# Nanobody variants against RuvC

Target, crossover junction endodeoxyribonuclease RuvC from the PVC group: MPRRRGPWCNSSRRSKIWTTSRVCIATRISLTSWLPSFRSSKVGERADVVILGVDASLRCTGLAVVQLRGSSLSAVHHEVVRNSSRLSHGECLLRLYRRLREVIGEHHPSAVVLESAFYRRNVRTAITLGEARGVVLAAAAESGVGVFEYSPREIKLAMVGSGAAHKSQVSYMVQGVLSLPSPPPEDAADAFAAAICHAHRLSAP

Starting nanobody (numbered sequentially along the chain): QVQLQESGGGLVQAGGSLRLSCAASGSISSIYVLTWYRQAPGKQREWVATMISDGEINYASSVEGRFTLSRDNAKNTVYLQMNSLKPEDTAVYYCNLLQGGRFYWGQGTQVTVSS

All structures and binding effects here are model predictions, and experiments might show otherwise.

Variant 1. Together, L98->Y and G101->F in the binder's CDR3 were predicted to weaken binding greatly. In the starting design, L98 rested against target V177, and G101 formed backbone hydrogen bonds with target L73 and V177. The variant could not be placed reliably on the target. One or both rings may have crowded this patch.

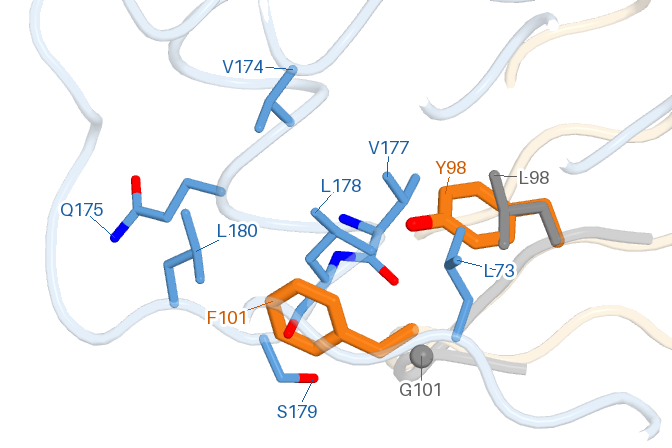
L98->Y and G101->F overlaid on the baseline pose near target L73, V177 and L178, with old side chains gray, new ones orange and target residues blue. Dashes in these pictures mark polar contacts in a single prediction; the text goes by what most predictions agree on, which may be fewer bonds.

Variant 2. With F103->K in CDR3, the modelled interaction got much weaker. F103 had nestled among target L68, L73, A199, H200 and S203, its backbone hydrogen-bonded to target S71. No dependable pose emerged with lysine, whose charge was probably ill suited to this largely nonpolar pocket.

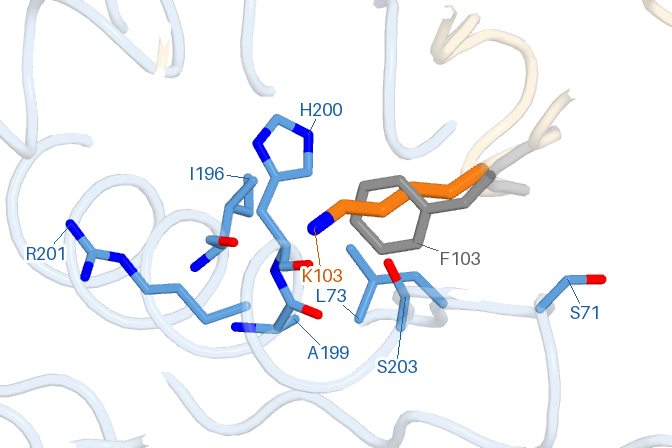
F103->K overlaid on the baseline pose near target L73, A199 and H200.

Variant 3. E56->P in CDR2 left predicted binding essentially unchanged. E56 only grazed target S162, and proline made no lasting contact, so there was apparently little to lose. The mutation was not kept.

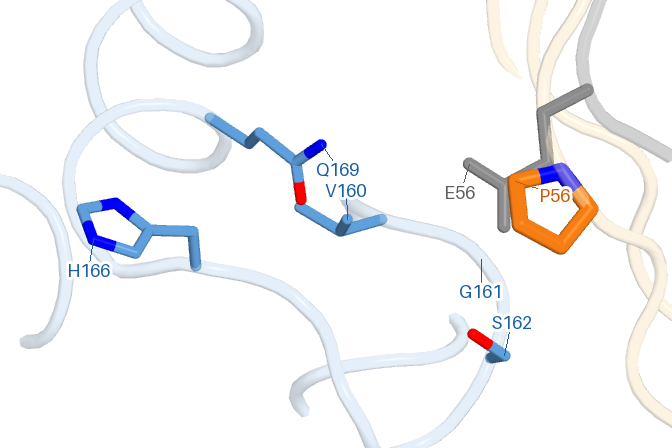
E56->P near target G161, S162 and Q169.

Variant 4. Combining N58->R in CDR2 with F103->L was computed to be highly unfavorable. Arginine lay against target L157 and S162 but lacked the asparagine's hydrogen bonds to S162. Leucine kept the backbone bond to target S71 and still touched A199 and H200, but no longer reached L68, L73 or S203. An underfilled pocket was a plausible cause, though neither mutation was tested alone.

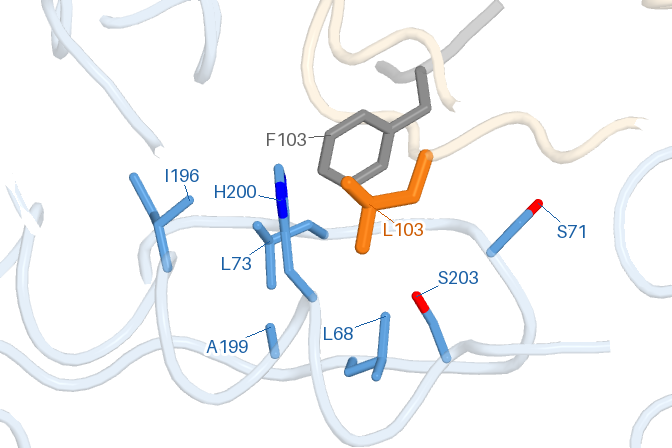
F103->L among target L68, L73, A199 and H200.

Variant 5. G101->Y was expected to reduce affinity sharply. The variant had no trustworthy pose. Glycine had brought the binder's backbone within hydrogen-bonding distance of target L73 and V177, a close approach that likely left little room for a rigid aromatic ring.

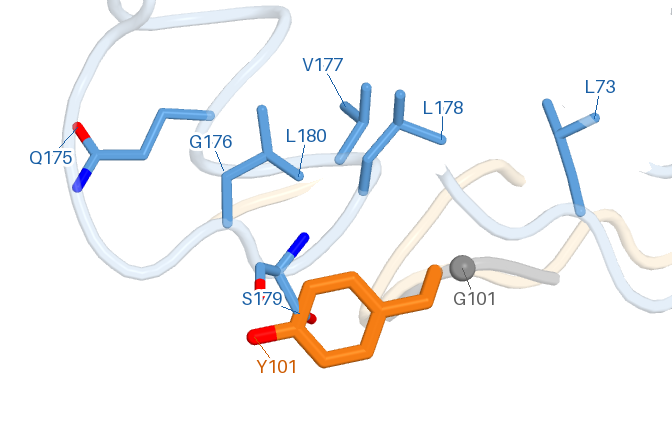
G101->Y overlaid on the baseline pose near target L73, V177 and S179.

Variant 6. Predicted binding was stronger with I57->T in CDR2, and this variant became the baseline. Neither residue made steady contact with the target. Elsewhere, binder R45 replaced binder W105 as hydrogen-bond partner to the backbone of target S203. These contacts did not clearly explain the gain.

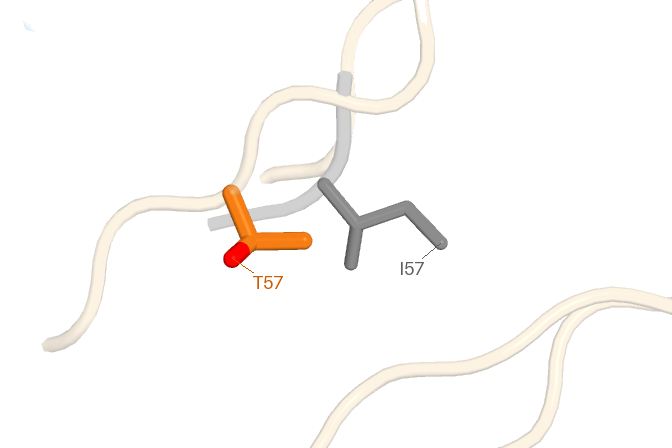
I57->T, with no target residue close enough to draw.

Variant 7. E56->Y with G101->Y made the modelled interaction far weaker. No reliable pose was found. E56 had only skimmed target V160, G161 and Q169, whereas G101 had bonded to the target backbone. Given variant 5, the tyrosine at 101 was the likelier cause.

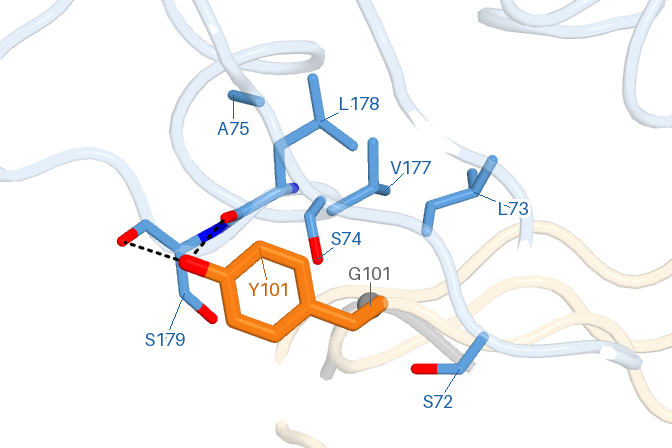
G101->Y near target L73, V177 and L178.

Variant 8. R102->K in CDR3 was computed to be about neutral and was not adopted. Lysine still leaned on target S71 but lost the arginine's hydrogen bond to it, suggesting that this bond contributed little.

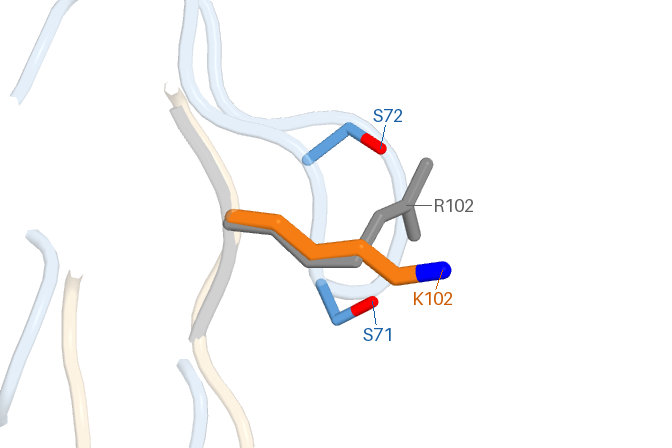
R102->K beside target S71 and S72.

Variant 9. After Y32->F in CDR1, expected affinity was much the same, and the baseline stood. Both rings only brushed target M173 and V177, so the tyrosine hydroxyl appeared dispensable.

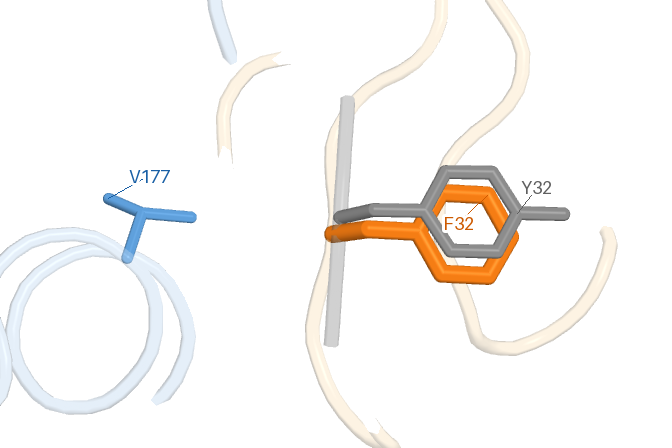
Y32->F near target V177.

Variant 10. F103->I was predicted to weaken binding. Isoleucine preserved the backbone bond to target S71 and touched L73, H200 and S203, but lost L68 and A199. Binder R45 also lost hydrogen bonds to target R201 and S203. Hydrophobicity alone seemed insufficient, as the shorter, branched side chain probably could not span the pocket like the phenyl ring.

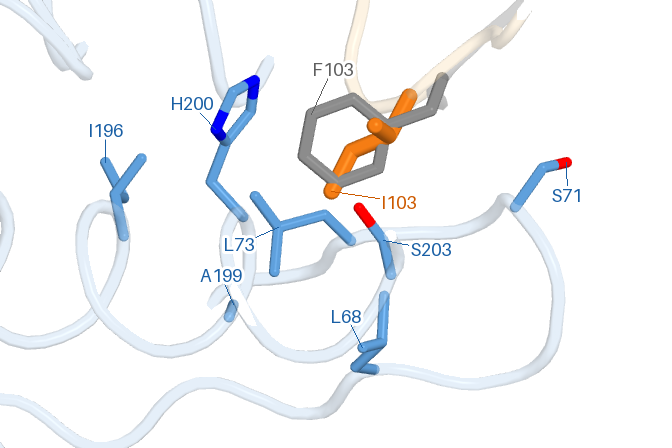
F103->I among target L68, L73, A199 and H200.

Variant 11. The CDR3 pair Q99->L and G101->R was expected to reduce affinity. Leucine gave up the glutamine's faint contact with target V177. Arginine retained the backbone bonds to target L73 and V177 and reached L178 and S179, so a flexible side chain could apparently fit here. However, binder R45 lost its bonds to target R201 and S203, and binder Y94 parted from target P205. The cost could not be assigned to either mutation.

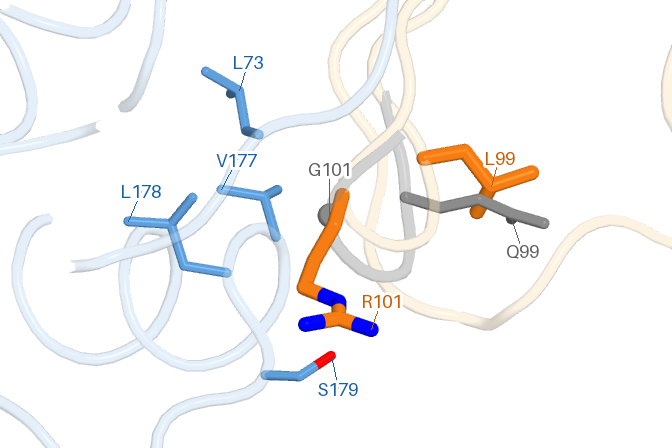
Q99->L and G101->R near target L73, V177, L178 and S179.

Variant 12. E56->K made no appreciable difference to predicted binding, so the baseline stayed. Like glutamate, lysine made only glancing contact with target G161 and Q169. A salt bridge between binder E64 and target R153 disappeared without evident net cost. Charge at binder position 56 seemed to matter little.

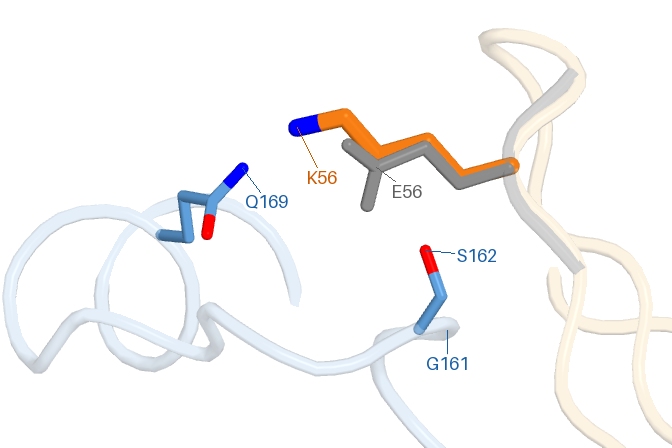
E56->K near target G161, S162 and Q169, with the old binder overlaid on the new pose.

Variant 13. With V33->T in CDR1 and R102->K, predicted binding was weaker. Like valine, threonine sat loosely beside target A158, M159, M173 and V177, while lysine again lost the hydrogen bond to target S71. Since R102->K alone had been neutral, the threonine was probably responsible, perhaps because its hydroxyl faced a nonpolar patch.

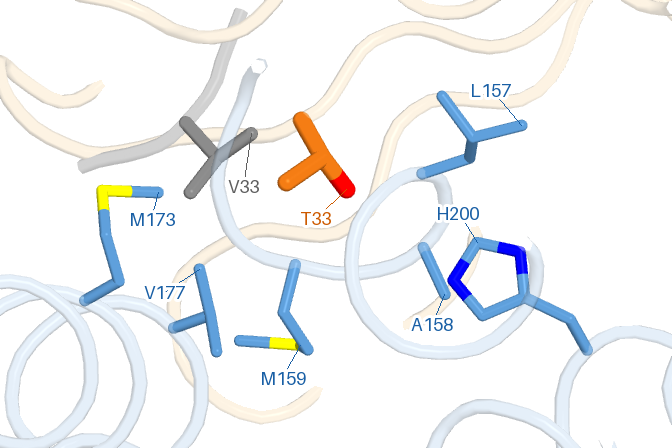
V33->T facing target A158, M159, M173 and V177.

Variant 14. L98->V was computed to be strongly unfavorable. Valine still touched target V177, but binder I52 lost contact with target M173, and binder R45 lost its bonds to target R201 and S203. The shorter side chain may have changed how the nanobody sat, although the local contacts did not explain so large an effect.

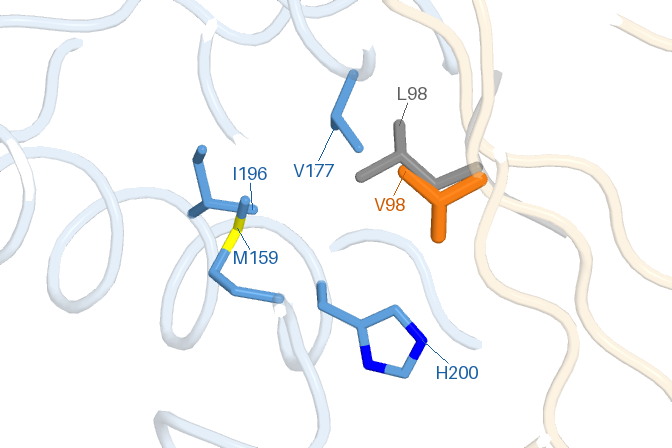
L98->V among target M159, V177, I196 and H200.

Variant 15. V33->L with E56->K was expected to enhance affinity, and both mutations entered the baseline. Leucine packed against target M159, M173 and V177, which valine had scarcely reached, and binder G100 gained a backbone hydrogen bond with V177. Lysine stayed peripheral and had been neutral alone, so the gain most likely came from leucine filling the hydrophobic patch.

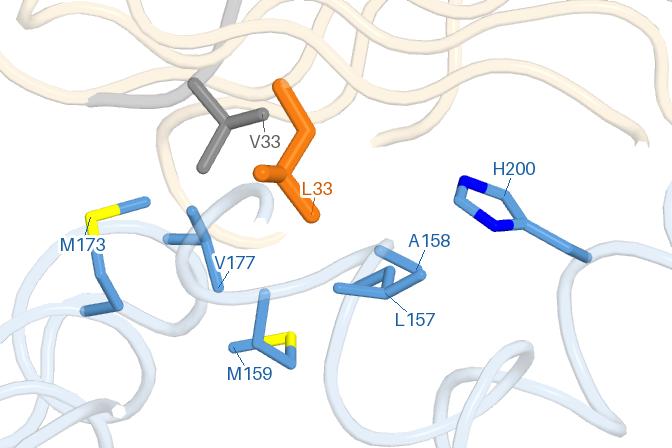
V33->L facing target M159, M173 and V177.

Variant 16. G100->W and R102->E in CDR3 left the modelled interaction about as strong as the baseline's, and neither was carried forward. Tryptophan kept the backbone bond to target V177, but its ring found no steady contact. Glutamate hydrogen-bonded to target S71, as arginine had, and also touched S72. These uncharged serines apparently accepted either charge.

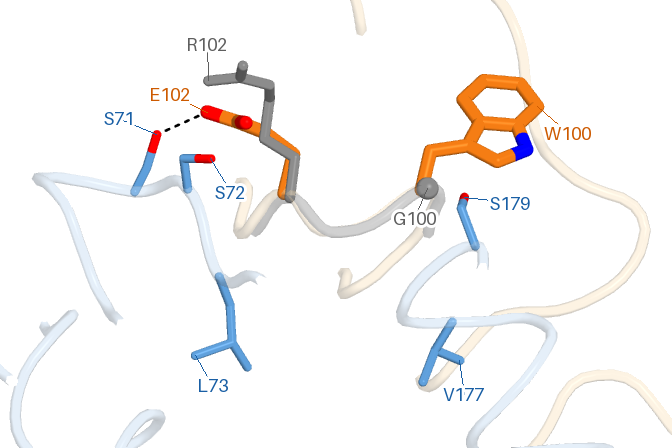
G100->W and R102->E near target S71, S72 and V177.

Variant 17. N58->G was predicted to strengthen binding and joined the baseline. Asparagine had hydrogen-bonded to the backbone of target L157, G161 and S162, which glycine only grazed. Elsewhere, binder W47 gained packing against target R153 and L157, and binder R45 against target P205, while binder L33 and W105 lost packing against target V177 and S203, respectively. Removing the side chain may have let the neighboring framework settle closer.

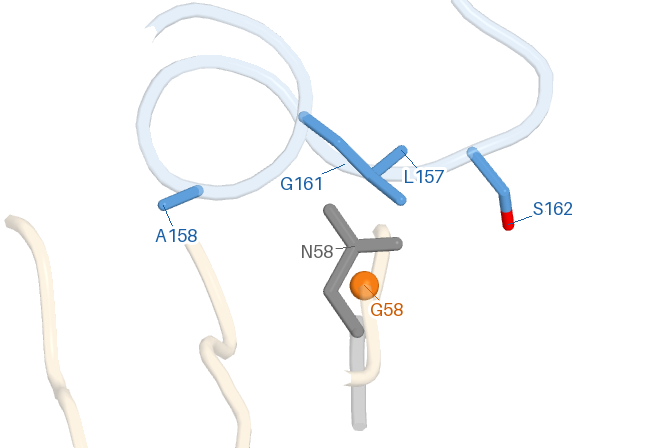
N58->G beside target L157, G161 and S162.

The best design overall was variant 17, which carried V33->L, E56->K, I57->T and N58->G. Its predicted binding was far stronger than that of the starting nanobody, and its interface was modelled with confidence.

Final sequence: QVQLQESGGGLVQAGGSLRLSCAASGSISSIYLLTWYRQAPGKQREWVATMISDGKTGYASSVEGRFTLSRDNAKNTVYLQMNSLKPEDTAVYYCNLLQGGRFYWGQGTQVTVSS

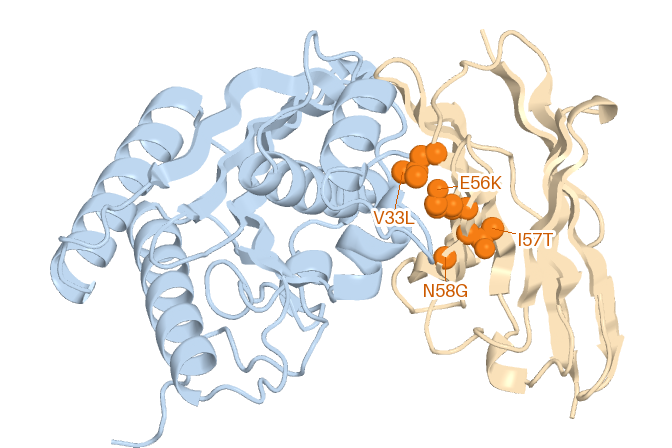
The whole final complex, with the target pale blue, the binder pale orange and the side chains that differ from the start as orange spheres.

The predictions favored a binder whose CDR3 backbone, at G100, G101 and F103, paired with the backbone of target V177, L73 and S71, supported by hydrophobic side chains of sufficient reach. The preferred residues were phenylalanine at 103 for the pocket lined by target L68, L73, A199 and H200, leucine at 98 against target V177, and leucine at 33 against target M159.

In CDR2 they favored glycine at 58 and threonine at 57, whose backbone bonded to target S162 in the final model. Binder framework residues Y37, R45, Y94 and W105 held the target stretch from H200 to P205, while binder W47 and E64 engaged target R153, though none of these was varied.

Binder positions 32, 56, 100 and 102 tolerated substitutions with little predicted effect. The models argued against aromatic rings at 101, charged or smaller side chains at 103, a shorter one at 98 and, probably, a polar one at 33.